# Swapping residues in a nanobody against a bacterial mRNA interferase

The target, a bacterial mRNA interferase: MVILQGDIYWLHLSEPKGSEPGYSHPVVIISNDSFNISNINTVSVVLLTSNQKWANIIGNVRLLKGEGNLPKSCIANITQITTINKSELGEKIGKLSNSKIEEIIAGINFYIKRRII

The starting nanobody, numbered sequentially along its chain: QVQLVESGGGLVQAGGSLRLSCAASGSISGMNAVGWYRQAPGKERELVAAIFRGGFTDYADSVKGRFTISRDNAKNTVYLQMNSLKPEDTAVYYCNFVRIYERNGYREPSEYWGKGTPVTVSS

In silico complex, binder last:
Amino acid sequence: MVILQGDIYWLHLSEPKGSEPGYSHPVVIISNDSFNISNINTVSVVLLTSNQKWANIIGNVRLLKGEGNLPKSCIANITQITTINKSELGEKIGKLSNSKIEEIIAGINFYIKRRII
Amino acid sequence: QVQLVESGGGLVQAGGSLRLSCAASGSISGMNAVGWYRQAPGKERELVAAIFRGGFTDYADSVKGRFTISRDNAKNTVYLQMNSLKPEDTAVYYCNFVRIYERNGYREPSEYWGKGTPVTVSS
Repeated sequence: MVILQGDIYWLHLSEPKGSEPGYSHPVVIISNDSFNISNINTVSVVLLTSNQKWANIIGNVRLLKGEGNLPKSCIANITQITTINKSELGEKIGKLSNSKIEEIIAGINFYIKRRII
Repeated sequence: QVQLVESGGGLVQAGGSLRLSCAASGSISGMNAVGWYRQAPGKERELVAAIFRGGFTDYADSVKGRFTISRDNAKNTVYLQMNSLKPEDTAVYYCNFVRIYERNGYREPSEYWGKGTPVTVSS
């Protein structure tokens, strides 16, 4: 399984318990492909949320239903950057275009860039 | 499409050496990663060694110091020199190449696998 920047996966948040299903959350791979294809066990991701109230956070990126095969309109929440083990990734949902990836990376840069106040 | 053919496997006594070759039907110079995996009966396929674009190499801990990966771009061939072989090195060895390219504004991976070459290390 080759993991690339801009791929969208289900992230397993909880295991199934008895007859209850586990919970999964969609994430976008933001780590670059030199690291993603390496033997490093981890990738960095941002969470996708269907909660549209997050749409107004500066740097967040709107993703439409069907974009990247997403089942709902989502917001890439650039303030929720997480490093996870590759083994925690579930099924691949789809992938974003290069231009959408660049929007997300720009939002992350805006978030982390040192500012002089 | 790139076809990969492994050779050089076989039966060898413990402490012996083998050199595996993976001949590609096309250029390997543009590959983002080239490498070797192995799978023993009843186990998952595991990385043995890889060369990444930029020249980085990586080895499984179990083979460090005994195995050496190399490539010859002119011959479109990747090699695995296996020295000081142990019975636990017994597996089918597969070569694997990965290329990332852009198409229609999207990144697309191409992954190529050989059919495998069996290696048996007897005690």

Nothing here is measured in a lab: the structures and the effect of every swap are computed predictions.

## 1. p.Ile100Glu and p.Tyr106Met

With p.Ile100Glu and p.Tyr106Met, both in CDR3, predicted affinity for the target decreases. In the starting design, Ile100 packs against the target's Leu4 and Asp33, while Tyr106 lies along its Lys95, Leu96 and Ser97. The candidate yields no reliable pose, so its contacts are unknown. Glutamate would put a negative charge beside a leucine and another acid, and methionine gives up a flat ring. Either could hurt, and the start remains the working design.

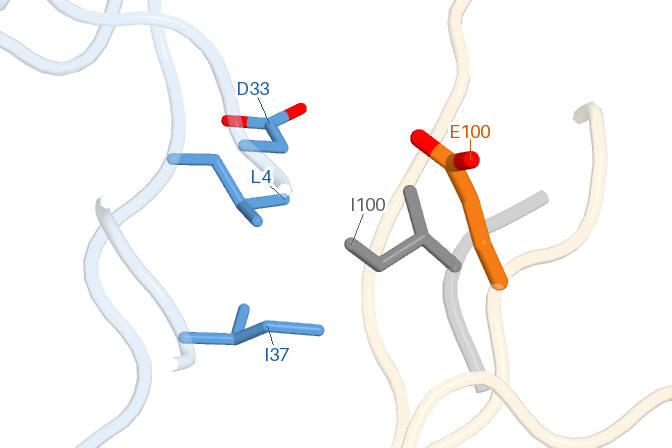
p.Ile100Glu laid onto the earlier pose near the target's Leu4, Asp33 and Ile37, with the old side chain gray, the new one orange and target residues blue. Only one of the repeated predictions is pictured each time, with dashes for its possible hydrogen bonds; the text goes by what most predictions agree on, which may be fewer bonds.

## 2. p.Pro109Ala

For the p.Pro109Ala candidate, the modelled interface binds better. This CDR3 position touches the target's Val2 and Leu4 both before and after, so the contacts don't explain the gain. Perhaps removing proline's backbone constraint lets the loop settle, while a methyl group is enough for these hydrophobic neighbours. Ala109 joins the working design.

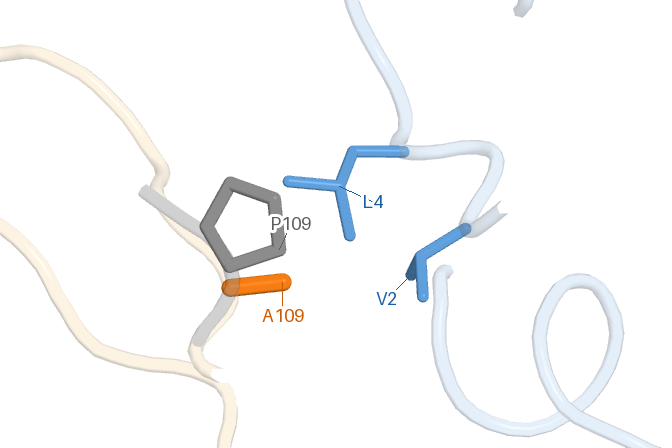
p.Pro109Ala beside the target's Val2 and Leu4.

## 3. p.Tyr106Phe and p.Glu111Asp

Under p.Tyr106Phe and p.Glu111Asp, predicted binding is impaired. Phe106 still covers the target's Lys95, Leu96 and Ser97, and Asp111, also in CDR3, still meets the target's Val2. The missing hydroxyl might matter, or the shorter acid might hold its charge too near the valine, but unchanged contacts cannot settle it. Neither swap is kept.

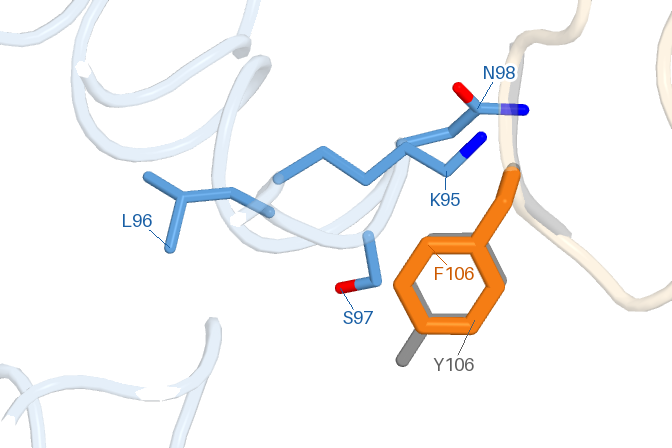
p.Tyr106Phe with the target's Lys95, Leu96, Ser97 and Asn98.

## 4. p.Asn32Gln and p.Ala109Ile

Together, p.Asn32Gln and p.Ala109Ile make predicted binding much weaker. In CDR1, Asn32 only grazes the target's Ile37, whereas the longer Gln32 rests on Asp33 and Ile37 and hydrogen bonds to Ser34. The binder's Phe52 and Arg53 also reach that serine, and its Glu102 now packs against the target's Asn98.

Meanwhile, Ile109 keeps the target's Val2 but loses Leu4, and the binder's Glu111 leaves Val2. The branched side chain may be pushing CDR3 off this patch, though Gln32 could also be shifting the pose. The added contacts don't compensate, and both swaps are dropped.

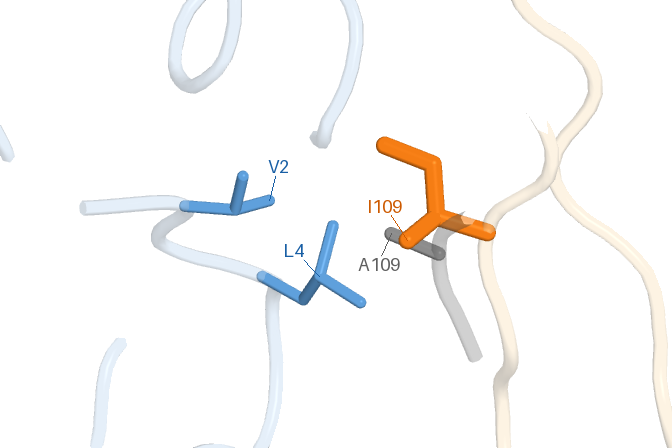
p.Ala109Ile next to the target's Val2 and Leu4.

## 5. p.Asp58Ser and p.Val98Gln

In the candidate with p.Asp58Ser and p.Val98Gln, the bond with the target is predicted to be much weaker than in the working design. Beforehand, Asp58 in CDR2 just brushes the target's Asn39, and Val98 in CDR3 sits against its Val2. No dependable pose emerges afterwards. Replacing a hydrophobic contact with a polar amide is the likelier problem, although this pair doesn't isolate it. The working design stands.

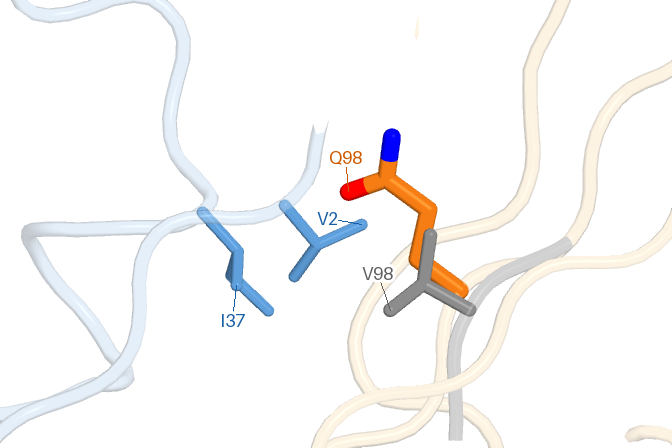
p.Val98Gln laid onto the earlier pose near the target's Val2 and Ile37.

## 6. p.Glu102Tyr and p.Glu108Asn

The thing to know about p.Glu102Tyr and p.Glu108Asn is that they weaken the modelled interaction. Both CDR3 positions keep their partners but change chemistry. At 102, a hydrogen bond to the target's Asn98 becomes a packing contact. At 108, a salt bridge to the target's Lys95 becomes a hydrogen bond.

The binder's Arg107 gains hydrogen bonds to the target's Gln5 and Asn98, apparently too little to offset those changes. Both glutamates stay for this round.

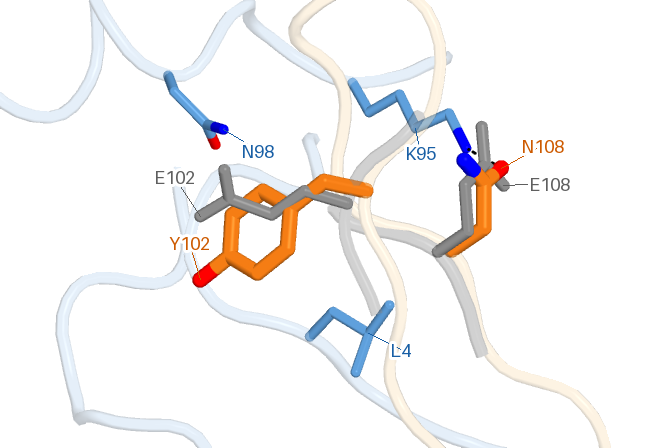
p.Glu108Asn and p.Glu102Tyr with the target's Leu4, Lys95 and Asn98.

## 7. p.Gly105Leu and p.Ala109Tyr

With p.Gly105Leu and p.Ala109Tyr, predicted affinity decreases sharply, and the model cannot place the nanobody with confidence. Gly105 in CDR3 normally bonds backbone to backbone with the target's Asn98, a close approach that leucine could obstruct or distort. Tyrosine also puts a large ring where alanine fits against the target's Val2 and Leu4. Crowding is plausible at either site, and neither swap is carried forward.

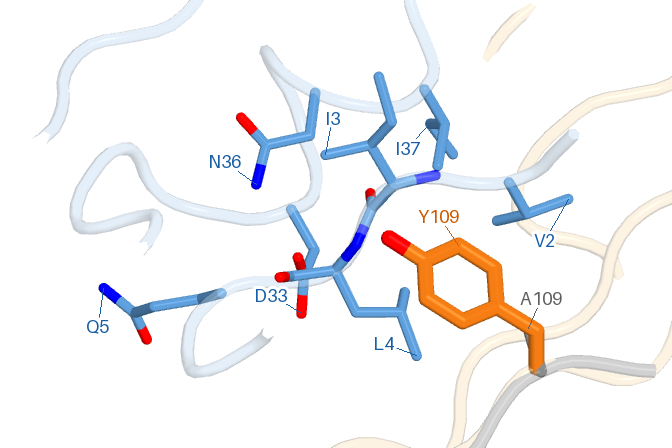
p.Ala109Tyr laid onto the earlier pose among target residues including Val2, Leu4, Asp33 and Ile37.

## 8. p.Glu102Tyr and p.Tyr106Trp

For the candidate with p.Glu102Tyr and p.Tyr106Trp, the predicted interface binds far worse. There is no trustworthy pose to compare with Glu102's hydrogen bond to the target's Asn98, or Tyr106's fit along its residues 95 to 97. Tyr102 did allow a pose in candidate 6, so suspicion falls on the bulky tryptophan, or on two enlarged side chains competing for room. Both are discarded.

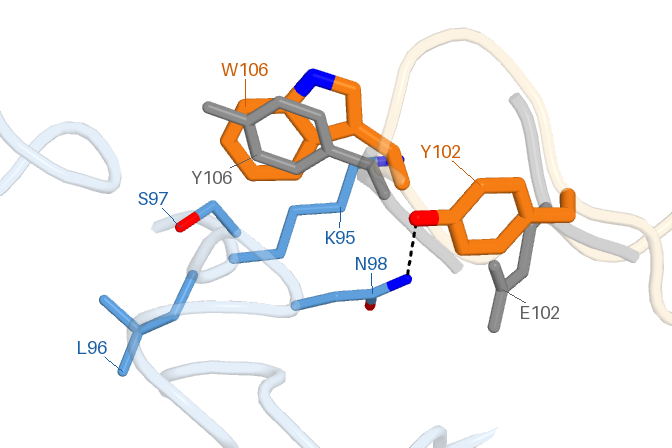
p.Tyr106Trp and p.Glu102Tyr with the target's Lys95, Leu96, Ser97 and Asn98.

## 9. p.Tyr106Ile and p.Glu108Gln

Under p.Tyr106Ile and p.Glu108Gln, computed binding is impaired. Ile106 reaches only the target's Lys95, giving up Leu96 and Ser97. Neutral Gln108 touches that lysine without a salt bridge, and the binder's Gly105 loses a backbone hydrogen bond to the target's Asn98. A compact, branched side chain seems unable to span the stretch that tyrosine covers, though the lost charge may contribute. The working design is unchanged.

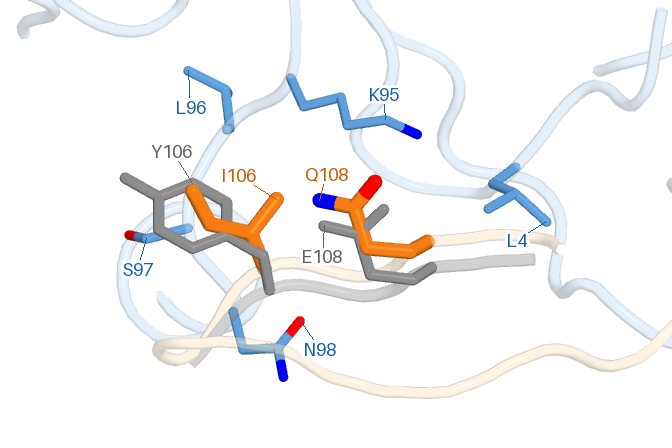
p.Tyr106Ile and p.Glu108Gln with the target's Leu4 and Lys95 through Asn98.

## 10. p.Phe52Tyr and p.Tyr106Ile

Combining p.Phe52Tyr with p.Tyr106Ile makes predicted binding weaker. In CDR2, Tyr52 rests on the target's Ile37 and Ser38 just as phenylalanine does, with no new bond from its hydroxyl. Ile106 again holds only the target's Lys95, and the binder's Glu108 loses its salt bridge to that residue. The repeated loss of coverage points toward position 106 without clearing Tyr52. Neither is adopted.

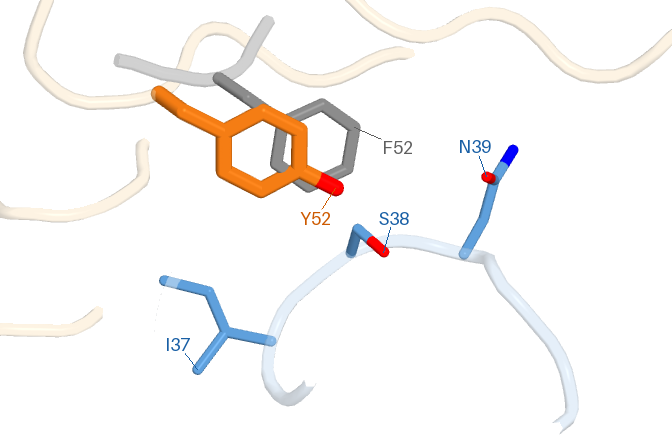
p.Phe52Tyr near the target's Ile37, Ser38 and Asn39.

## 11. p.Val98Ile and p.Glu102Asp

With p.Val98Ile and p.Glu102Asp, the modelled bond with the target is stronger than in the working design. The binder's Ile98 keeps the contact with the target's Val2, and Asp102 keeps the hydrogen bond to the target's Asn98. The binder's Arg107 additionally leans on the target's Leu4.

Isoleucine may fill the hydrophobic contact more fully, and aspartate may make the same bond with less flexibility to lose. The credit can't be divided, and both enter the working design.

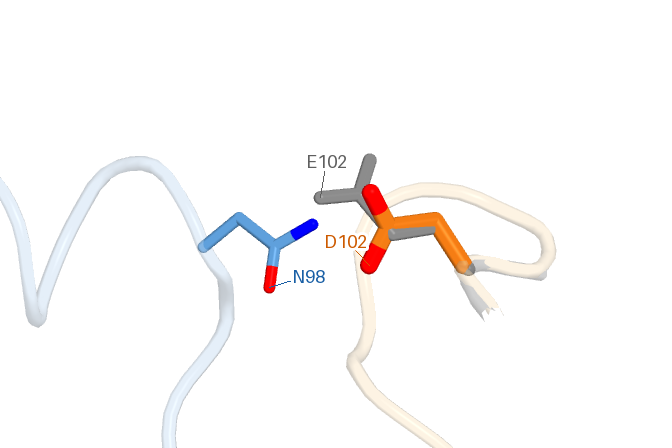
p.Glu102Asp beside the target's Asn98.

## 12. p.Glu111Gln

The thing to know about p.Glu111Gln is that it leaves the predicted interaction about where it was. Glutamine meets the target's Val2 as glutamate does. The two are similar in length and valine offers no charge partner, which may be why neutralizing the side chain matters little. The working design keeps Glu111.

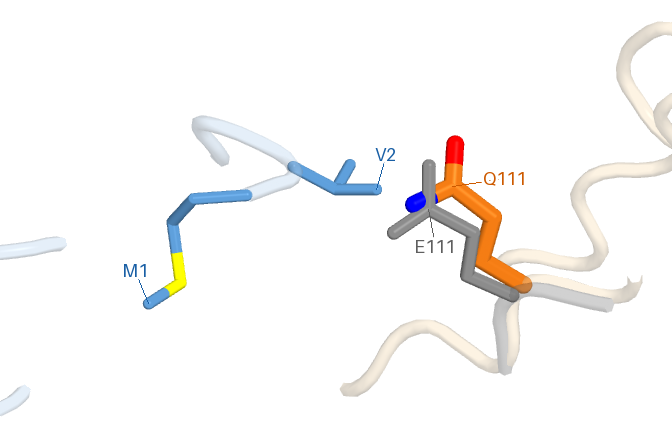
p.Glu111Gln near the target's Met1 and Val2.

## 13. p.Glu108Tyr

With p.Glu108Tyr, predicted affinity is roughly maintained. The salt bridge to the target's Lys95 gives way to packing against it, while the binder's Arg107 loses its Leu4 contact and its backbone hydrogen bond to Lys95. An aromatic ring can lie along a lysine's hydrocarbon stem, which may balance those losses. The swap isn't adopted here, but it shows that the salt bridge is replaceable.

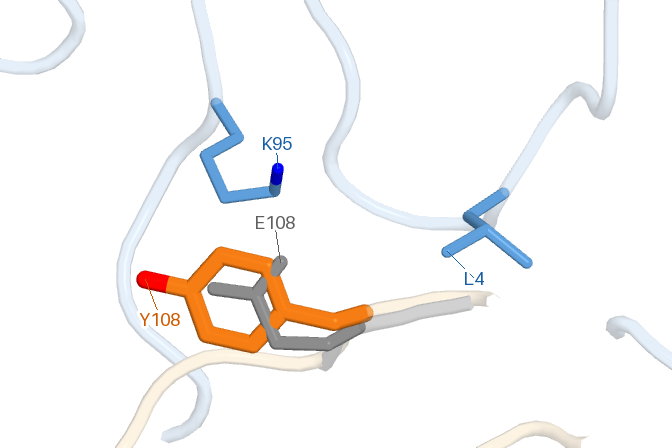
p.Glu108Tyr with the target's Leu4 and Lys95.

## 14. p.Glu108Tyr and p.Glu111Gln

For the candidate combining p.Glu108Tyr and p.Glu111Gln, the computed interface binds better. Tyr108 lies against the target's Lys95 and Gln111 against its Val2. The binder's Arg107 again lets go of the target's Leu4, but this time retains its backbone hydrogen bond to Lys95.

Each swap is neutral alone, so the gain belongs to the pair. Removing two acids may help the loop settle, though the contacts offer only a partial explanation. Both join the working design.

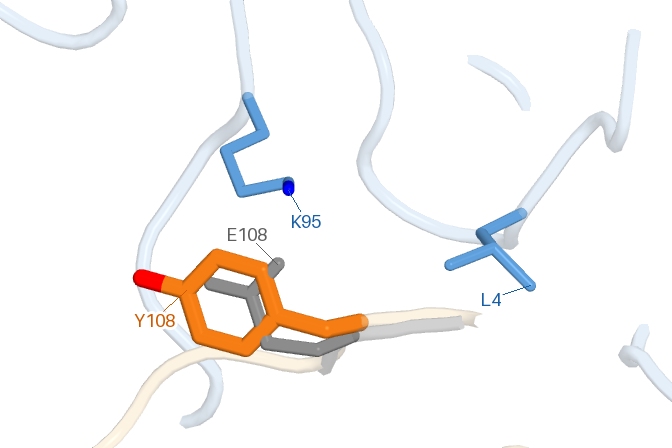
p.Glu108Tyr shown against the target's Leu4 and Lys95.

## 15. p.Phe52Leu and p.Asp102Gly

Under p.Phe52Leu and p.Asp102Gly, predicted binding is impaired. Leu52 still touches the target's Ile37 and Ser38, with a smaller surface than the ring. Asp102 by now only skims the target's Asn98, and Gly102 makes no lasting contact at all.

The binder's Arg107 loses its backbone hydrogen bond to Asn98 while gaining a hydrogen bond to the target's Gln5, and Asp58 bonds to the backbone of the target's Asn39. Thinner packing or a looser CDR3 could account for the decline. Neither swap stays.

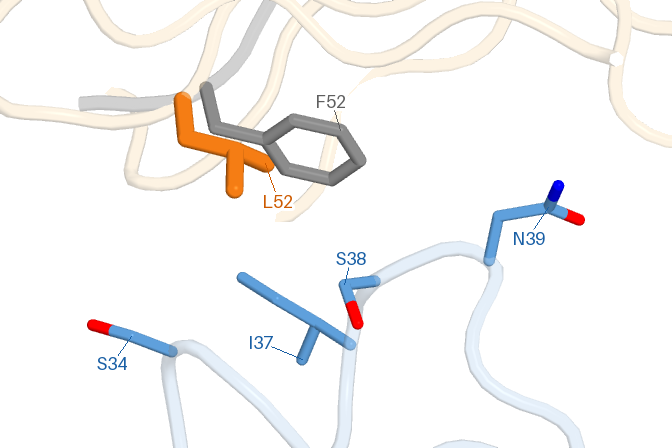
p.Phe52Leu near the target's Ser34, Ile37, Ser38 and Asn39.

## 16. p.Arg107Asn

On its own, p.Arg107Asn makes predicted binding weaker. Arg107 in CDR3 forms a salt bridge with the target's Asp33 and backbone hydrogen bonds to its Lys95 and Asn98. Asparagine keeps the Lys95 bond, but offers Asp33 only a hydrogen bond and loses Asn98. Arginine's reach and positive charge appear to tie these two parts of the target to the loop, and it stays.

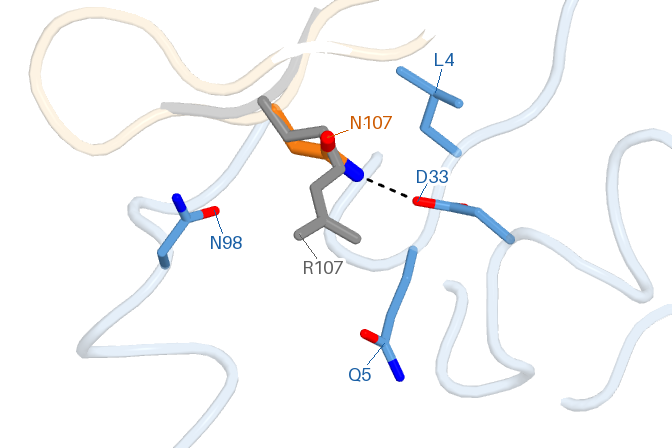
p.Arg107Asn among the target's Leu4, Gln5, Asp33 and Asn98.

## 17. p.Phe52Trp and p.Asp58Tyr

With p.Phe52Trp and p.Asp58Tyr, the modelled bond with the target is far weaker than in the working design. Trp52 still sits on the target's Ile37 and Ser38, and Tyr58 packs against Asn39, which aspartate hardly reaches. No contact is lost, so the contacts don't explain the drop. Two larger rings may simply fit poorly on this side of the interface. Both are dropped.

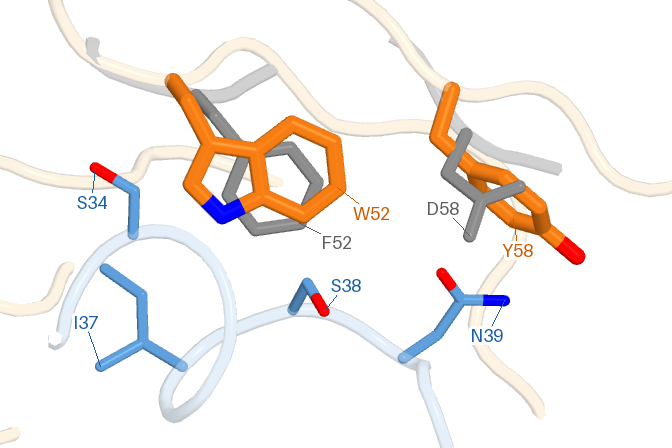
p.Phe52Trp and p.Asp58Tyr with the target's Ser34, Ile37, Ser38 and Asn39.

## The final design and what the target wants

Candidate 14 is the best overall, with a confidently modelled interface and far better predicted binding than the start. It carries p.Val98Ile, p.Glu102Asp, p.Glu108Tyr, p.Pro109Ala and p.Glu111Gln, all in CDR3.

The final sequence: QVQLVESGGGLVQAGGSLRLSCAASGSISGMNAVGWYRQAPGKERELVAAIFRGGFTDYADSVKGRFTISRDNAKNTVYLQMNSLKPEDTAVYYCNFIRIYDRNGYRYASQYWGKGTPVTVSS

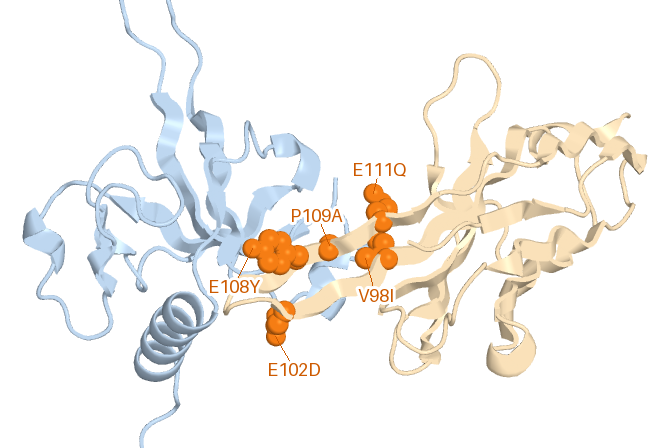
The whole final complex, with the target pale blue, the binder pale orange and side chains that differ from the start as orange spheres.

The predictions favor an interface carried mostly by CDR3. Against the target's Val2 and Leu4, they favor a small Ala109, with hydrophobic Ile98 nearby and Ile100 spanning Leu4 and the helical Asp33 and Ile37. Arg107 supplies a long, positive partner for the target's Asp33.

Along the target's Lys95 to Asn98, they favor Gly105 for a close backbone approach, Tyr106 for broad coverage and a short acid at 102. Tyr108 on that lysine helps when paired with neutral Gln111 on the target's Val2. Outside CDR3, the modelled complex keeps Phe52 on the target's Ile37 and Ser38, and framework Leu47 on its Asn39.

The predictions argue against bulk at binder positions 105 and 109, polar side chains at 98 and 100, tyrosine or glycine at 102, and replacing Phe52, Tyr106 or Arg107. Only the preferences for Ala109 over proline and Arg107 over asparagine come from single swaps. The other warnings rest on pairs, so hold them more loosely.